# Editing a minibinder against thymidylate kinase

The target is thymidylate kinase from a Candidatus Parcubacteria bacterium, an enzyme that phosphorylates thymidine monophosphate. The binding site is a mostly helical surface where aromatic and aliphatic side chains lie among a few charged ones.

Target sequence: MTKPIFIAIEGTDCSGKATQTEKLKQRFIAEGQSTEVFAFPRYGQPACVLVEKYLHGEYGTAIEVGPYAGSMFYAADRYDASFDIRKNLEAGTNVICDRFTSSNMGHQAGKIENLTERDLYLEWLDNFEFKLLNIPRPDKIVFLYVHPEISQKLMAERANKEYLKGKKKDIHEADMDHLMKASNAFLYVAKKYNWIVIDCAPEGELLSIDMIHEMVWKGVNA

The starting design is a minibinder of 64 residues with three helices.

Starting sequence: MSEEDKEEFERVNEDPKKLLRKIIKKLEEKLKEDPEDEEAKIQLKILVDILYRLNKLDFEEFVR

Folding the sequences together gives this model.
Amino acid sequence: MTKPIFIAIEGTDCSGKATQTEKLKQRFIAEGQSTEVFAFPRYGQPACVLVEKYLHGEYGTAIEVGPYAGSMFYAADRYDASFDIRKNLEAGTNVICDRFTSSNMGHQAGKIENLTERDLYLEWLDNFEFKLLNIPRPDKIVFLYVHPEISQKLMAERANKEYLKGKKKDIHEADMDHLMKASNAFLYVAKKYNWIVIDCAPEGELLSIDMIHEMVWKGVNA
Amino acid sequence: MSEEDKEEFERVNEDPKKLLRKIIKKLEEKLKEDPEDEEAKIQLKILVDILYRLNKLDFEEFVR
Repeated sequence: MTKPIFIAIEGTDCSGKATQTEKLKQRFIAEGQSTEVFAFPRYGQPACVLVEKYLHGEYGTAIEVGPYAGSMFYAADRYDASFDIRKNLEAGTNVICDRFTSSNMGHQAGKIENLTERDLYLEWLDNFEFKLLNIPRPDKIVFLYVHPEISQKLMAERANKEYLKGKKKDIHEADMDHLMKASNAFLYVAKKYNWIVIDCAPEGELLSIDMIHEMVWKGVNA
Repeated sequence: MSEEDKEEFERVNEDPKKLLRKIIKKLEEKLKEDPEDEEAKIQLKILVDILYRLNKLDFEEFVR
């Protein structure tokens, strides 16, 4: 008898996270396992409005609010969702979260240079969500990694393609230093918590959707 | 578990508690003006629950 599995999917921009999440769901369903997907933040939900207000600066800048209180808004959204997540797991339904607590860990780790302070924050957030709030802990966390140089190249190619089709160019490109810091922080967190890291572009080009899916499938079933 | 670890843990929990109290007061004020604001009711219930849990925190159980 298979016990339901709770998986969180994280990923570098351009990793195809949404595509991989959907393929993983469909693979479980094809294998006869009921599976539901949750995506975070749950923009538009009442609990997630607090995240939206925070992002709009209603509680101060991100620096003024700080990492602990800033993470709380996202934790409140996940806490509210946790009752549905728990209900699915108790019914024998697999749960896949497109982003979860792990997203806040990676992003905040990238902003905390002192490693002692970084580890204190990470351990606090882990305890805050999974012990204090009793949010279900993912059994597996998958990080779809794309090296920042490759990710930046892919984002630029996508923006040019949209521009040539008469669409406005995406100007959300970040400088390479920022991308490297965020990426290295996610890898730091992944090592600390033994995430499944999938190198999606080991030879400088994205692997096929199917190849990445098989790596994900193997990882979550190991 | 060192006494320094316990003190630092308690210090970092004060930031979210302080912000929660401010937001809760604002939501209560909003509900006084509009008692039928269902979104504010949901938000208030969630934040009060979180603050309650933070106030009853068992440090040893939390870090274990």

Each round edits the current lead, the best design so far. All structures and binding changes come from a model's prediction of each variant's interface, not from measurement.

## Round 1: I50V

The I50V variant is predicted to bind much less strongly than the starting design. In helix 2, the binder's I50 rests against the target's A76, F128 and L133. Valine, one carbon smaller, reaches only F128, and the binder's Q43 also loses contact with target L50. This hydrophobic patch seems to need the reach of isoleucine, which stays.

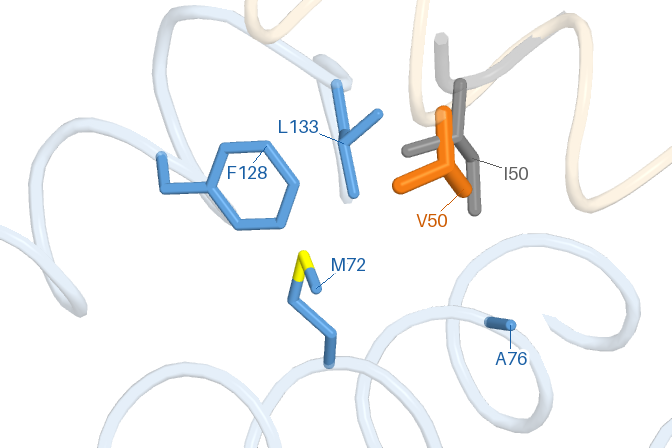
I50V is shown with the old side chain in gray, the new one in orange, and target residues M72, A76, F128 and L133 in blue. Each close-up shows one of several predicted models, with close polar atoms joined by dashes; the text goes by what most predictions agree on, which may be fewer bonds.

## Round 2: L57M

Following L57M, the binder is expected to hold the target about as tightly as the current lead. Position 57 lies in a binder loop, where leucine and methionine both touch the target's L132. One hydrophobic side chain apparently stands in for the other, and the edit is not kept.

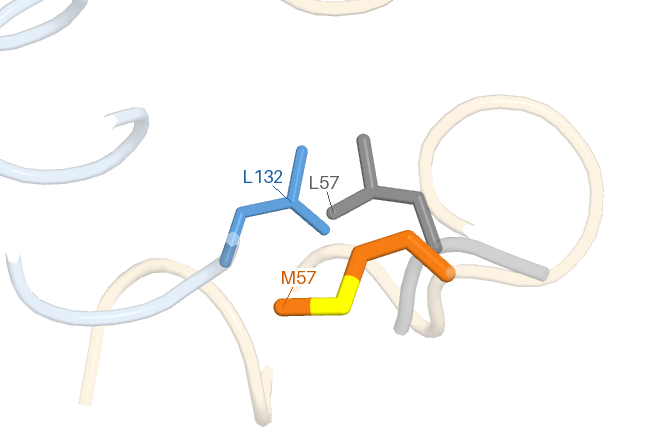
L57M is shown beside target L132.

## Round 3: R53K

In the model, R53K leaves the binder attached about as tightly. R53, in helix 2, lies against the target's Y79 and L132, hydrogen bonding to Y79 and to the backbone of L132. Lysine retains only the packing with L132. The hydrogen bonds may therefore add little, as often happens where water can replace a partner. The current lead is unchanged.

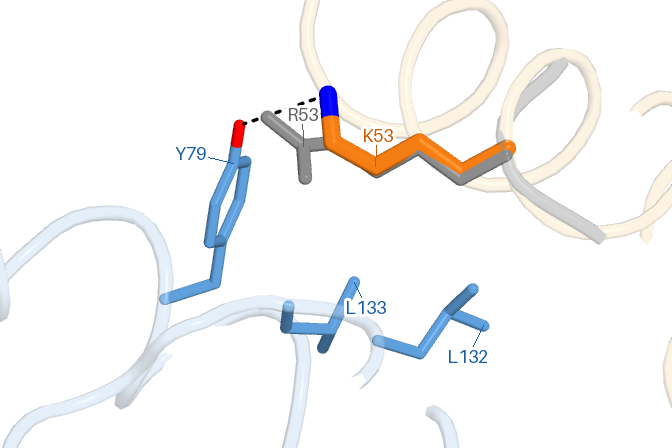
R53K is shown with target Y79, L132 and L133.

## Round 4: E39Y and D49S

The variant with E39Y and D49S is predicted to bind far less strongly. Both positions lie in helix 2, where E39 contacts the target's P46 and V49, and D49 touches and hydrogen bonds to target Y79. Tyrosine adds bulk, serine shortens the reach, and each removes a negative charge. The model cannot place this variant reliably, so contacts cannot show which edit is responsible. Both are dropped.

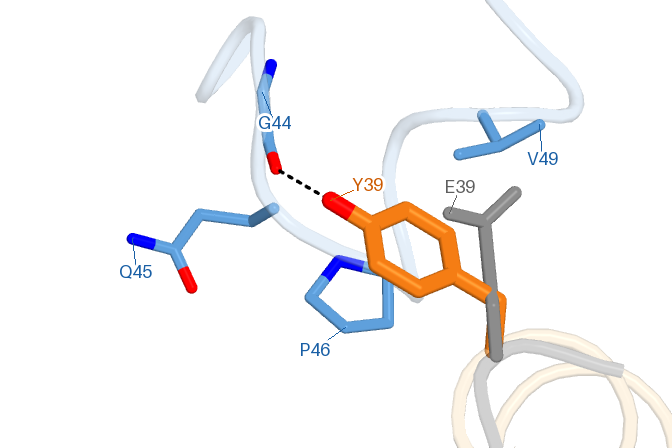
E39Y is shown with target G44, Q45, P46 and V49.

## Round 5: E8K and I46P

Following E8K and I46P, computed binding is much weaker. E8, in helix 1, meets the target's L120, while I46, in helix 2, sits against target A47, A76 and D80. The variant has no dependable bound structure. Proline within a helix breaks backbone hydrogen bonding, making I46P a plausible cause, but the charge reversal at position 8 may also contribute. Neither is kept.

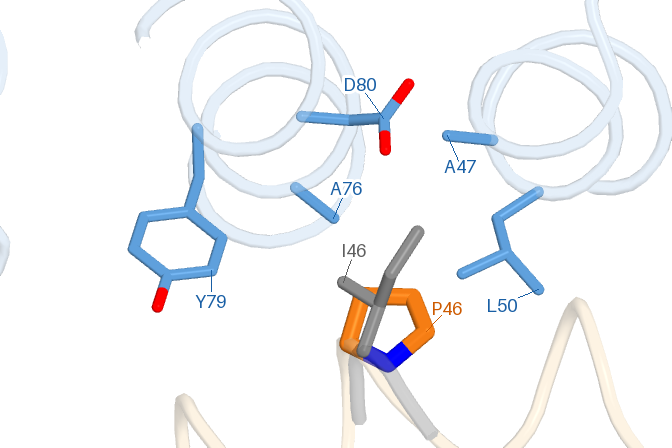
I46P is shown with target A47, L50, A76, Y79 and D80.

## Round 6: E61Q

E61Q is expected to leave binding about as tight as before. Neither glutamate nor glutamine makes a lasting target contact from this helix 3 position, which may be why removing the charge matters little. The current lead retains E61.

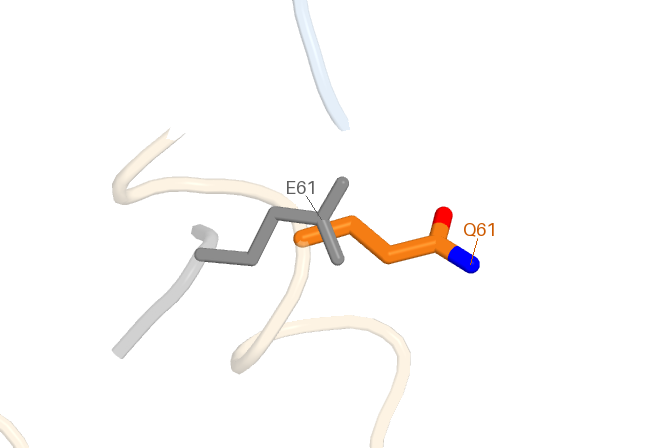
E61Q is shown with no target residue near enough to draw.

## Round 7: F9W and L19F

The variant with F9W and L19F is predicted to bind more strongly. Both edits enlarge side chains in helix 1. W9 lies against the target's W124, as F9 does. L19 touches target Y59, M72 and F73, whereas F19 keeps the two aromatic partners and exchanges M72 for V65 and A69. Elsewhere, binder Q43 loses its contact with target L50.

Larger rings plausibly cover more of this hydrophobic surface, although neither edit can be credited alone. Both are carried forward in the current lead.

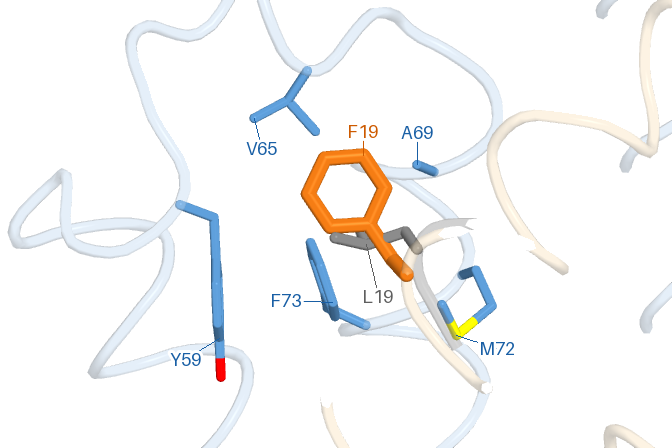
L19F is shown with target Y59, V65, A69, M72 and F73.

## Round 8: I23L

Following I23L, the binder is expected to hold the target far less tightly. I23, in helix 1, nestles against the target's Y59 and F73. Leucine is the same size but branches one carbon farther from the backbone, so its shape may fit poorly here. That remains a guess, because the model finds no trustworthy placement for the variant. I23 stays.

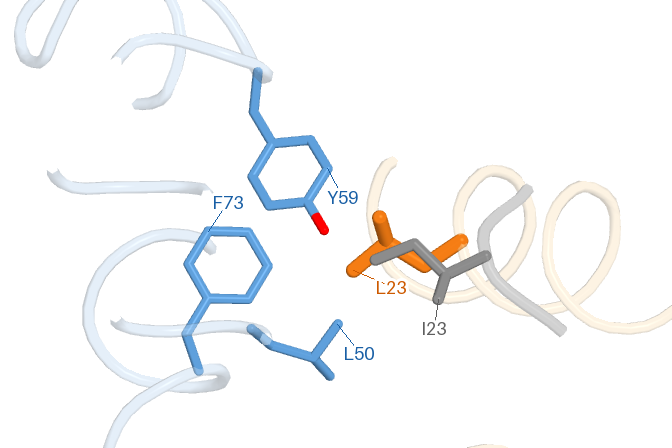
I23L is shown with target L50, Y59 and F73.

## Round 9: D5E and L54M

Together, D5E and L54M leave modelled binding about the same. Neither acid at position 5, in helix 1, engages the target consistently. In helix 2, M54 touches the target's F128 and L132 just as leucine does, while binder I50 trades target F128 for Y79. Both edits conserve side chain character, which fits the outcome, and neither is adopted.

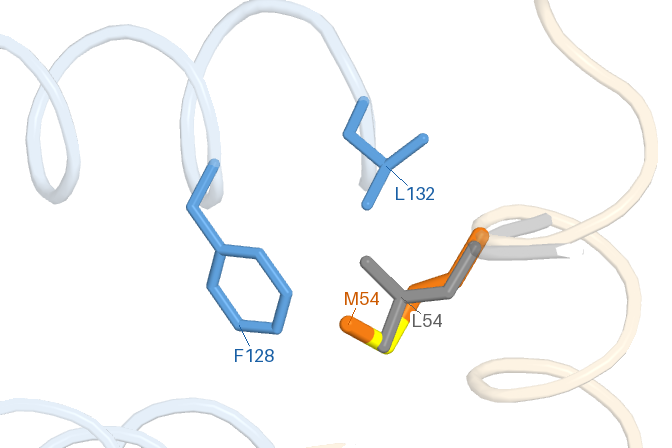
L54M is shown with target F128 and L132.

## Round 10: L57M

The L57M variant, now built on the design with W9 and F19, is predicted to bind about as strongly as the current lead. The loop leucine only grazes the target's L132 here. Methionine makes fuller contact, and binder V63 gains a backbone hydrogen bond to target K131. These additions bring no clear benefit, so L57 remains.

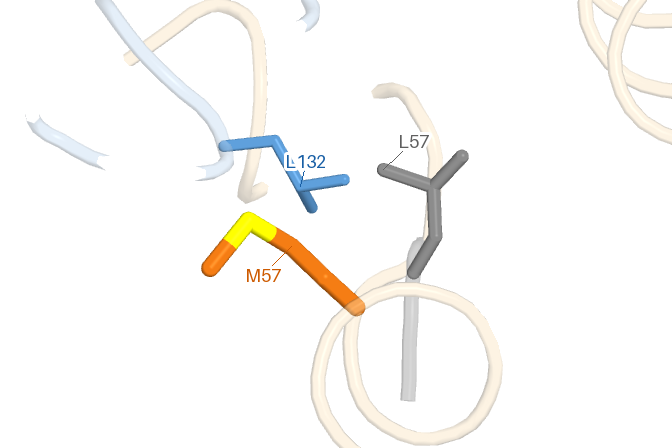
L57M is shown next to target L132.

## Round 11: I23E

Following I23E, the binder is expected to hold the target about as tightly. Glutamate gives up isoleucine's contact with target F73, but lies against L50 and Y59, hydrogen bonds to Y59 and forms a salt bridge with the target's K53. Binder Q43 also gains packing with target P46 and V49, and binder I50 with target Y79.

The new polar partners may offset the lost hydrophobic contact, a compensation unavailable to leucine in round 8. The edit is not carried forward.

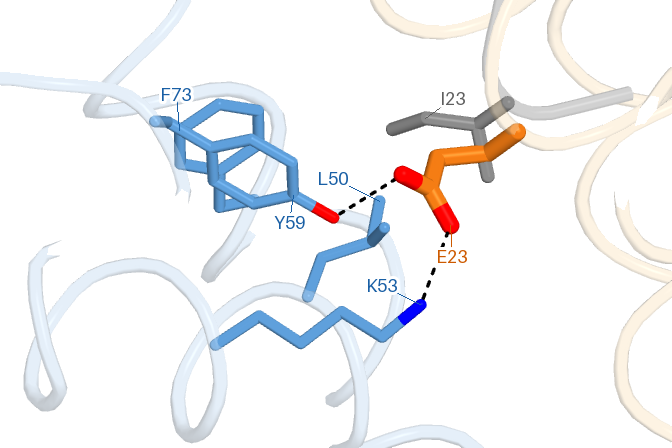
I23E is shown with target L50, K53, Y59 and F73.

## Round 12: Q43L and K45R

Q43L and K45R, both in helix 2, leave predicted binding roughly unchanged. Q43 hydrogen bonds to the backbone of the target's P46. Leucine cannot do so and instead touches target A47, V49 and L50, possibly an even trade of a polar bond for nonpolar packing. Position 45 has no stable target contact with either side chain. The current lead stands.

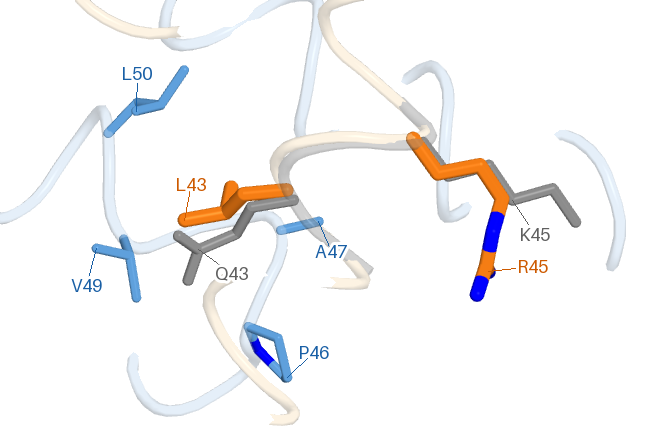
Q43L and K45R are shown with target P46, A47, V49 and L50.

## Round 13: P16I

The P16I variant is predicted to bind more strongly. In helix 1 of the current lead, P16 touches the target's Y68, M72 and W124, while isoleucine touches only Y68 and W124. The added contacts appear earlier in the helix: binder D5 meets target L120, and binder W9 hydrogen bonds to the backbone of target L120 and rests against E123. Binder I50 loses target F128.

Replacing proline may let helix 1 settle more favorably along the target, so the benefit could arise away from the edited residue. This variant becomes the current lead.

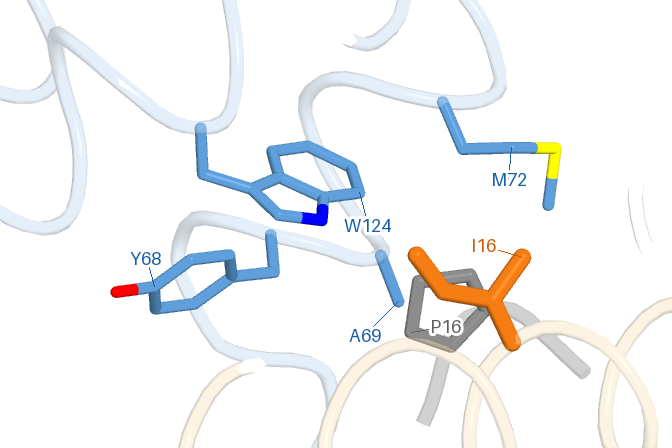
P16I is shown with target Y68, A69, M72 and W124.

## Round 14: L20M and I46S

Following L20M and I46S, the binder is expected to hold the target less tightly. In helix 1, M20 preserves leucine's contact with the target's M72. In helix 2, the small, polar S46 scarcely reaches target A47, A76 and D80, which isoleucine covers. Binder R53 also stops packing against target Y79, while binder Q43 gains target V49. Lost bulk at position 46 is the likelier cause, though it is not tested alone. Both edits are dropped.

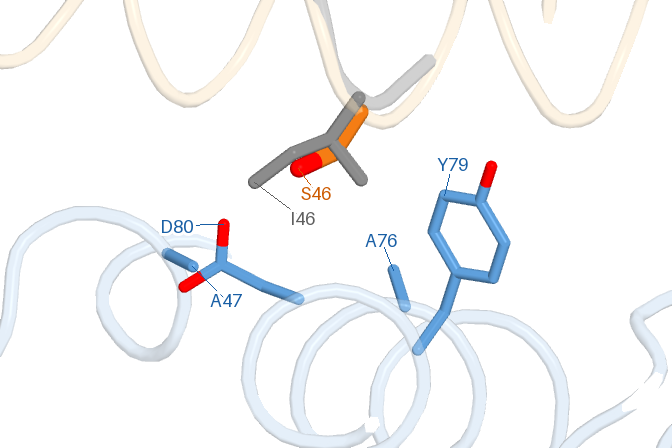
I46S is shown with target A47, A76, Y79 and D80.

## Round 15: F19V and L47V

In the model, F19V and L47V leave binding about as tight. F19, in helix 1, contacts the target's Y59, V65 and F73, whereas V19 only brushes M72 and F73. In helix 2, V47 retains just a trace of leucine's contact with target L50, and binder Q43 shifts from target L50 to V49.

The contacts do not explain why thinner packing costs so little. The result suggests that the ring at position 19 is dispensable in this setting, but the current lead keeps F19 and L47.

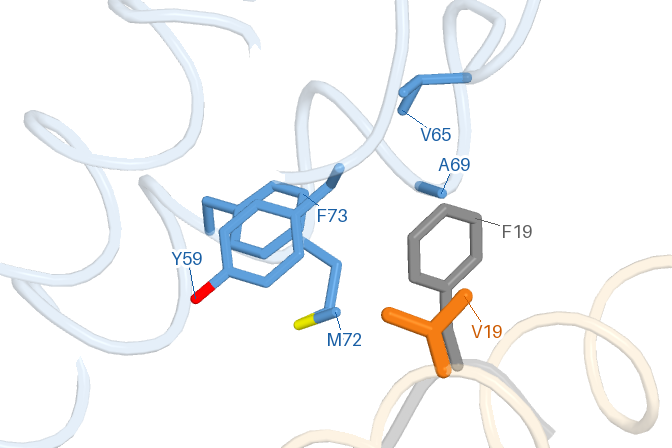
F19V is shown with target Y59, V65, A69, M72 and F73.

## Round 16: Q43M and I46K

The variant with Q43M and I46K is predicted to bind much less strongly. In helix 2, M43 touches the target's V49 and L50 but lacks glutamine's hydrogen bond to the P46 backbone. K46 forms a salt bridge with target D80 while losing A47 and A76. In helix 1, F19 loses target V65, I23 loses target F73, and K30 is no longer near the like charge of target K53.

The salt bridge apparently cannot repay the lost hydrophobic packing, although the effects of the two edits cannot be separated. Neither is kept.

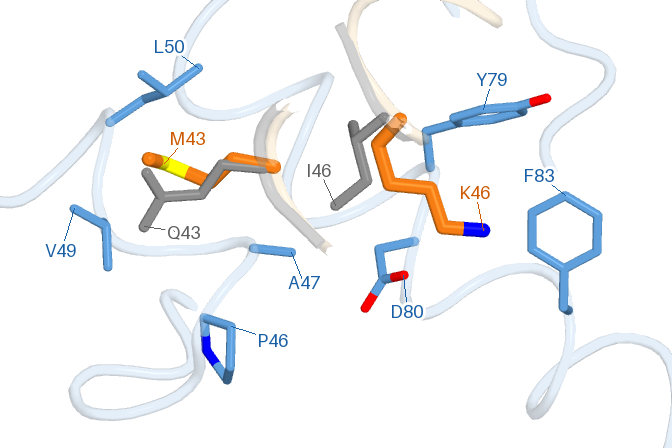
I46K and Q43M are shown with target P46, A47, V49, L50, Y79, D80 and F83.

## The final design

The best design is the one from round 13, carrying F9W, L19F and P16I. It is predicted to bind far more strongly than the starting design, and its interface is modelled with confidence.

Final sequence: MSEEDKEEWERVNEDIKKFLRKIIKKLEEKLKEDPEDEEAKIQLKILVDILYRLNKLDFEEFVR

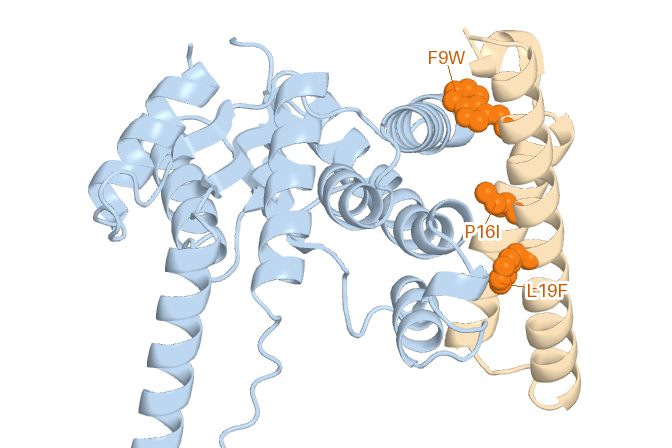
The final complex is shown with the target in pale blue, the binder in pale orange, and the side chains changed by F9W, P16I and L19F as orange spheres.

## What this target wants from a binder

The predictions favor broad hydrophobic contact from two helices. On helix 1, W9, V12 and I16 gather around the target's W124, with the latter two also reaching Y68. The binder's F19, L20 and I23 cover target Y59, V65, M72 and F73. Isoleucine is preferred to proline at position 16, and W9 and F19 are favored as a pair, though valine at 19 is tolerated alongside L47V. Position 23 accepts isoleucine or a glutamate that finds polar partners, but leucine is strongly disfavored.

On helix 2, the predictions favor isoleucine at positions 46 and 50, where it reaches the small target residues A47 and A76. Valine at 50 is best avoided. So, more tentatively, are proline, serine and lysine at 46, each tried only with a second edit, and the combination of E39Y with D49S is also disfavored.

The binder's R53, L54 and L57 surround target L132, and F62 in helix 3 adds contact with target W124, N127 and F128. The predictions tolerate lysine at 53 and methionine at 54 or 57 without rewarding them. Overall, they favor preserving the nonpolar fit at positions 46 and 50 and seating helix 1 closely, while an extra hydrogen bond or salt bridge does not by itself ensure stronger predicted binding.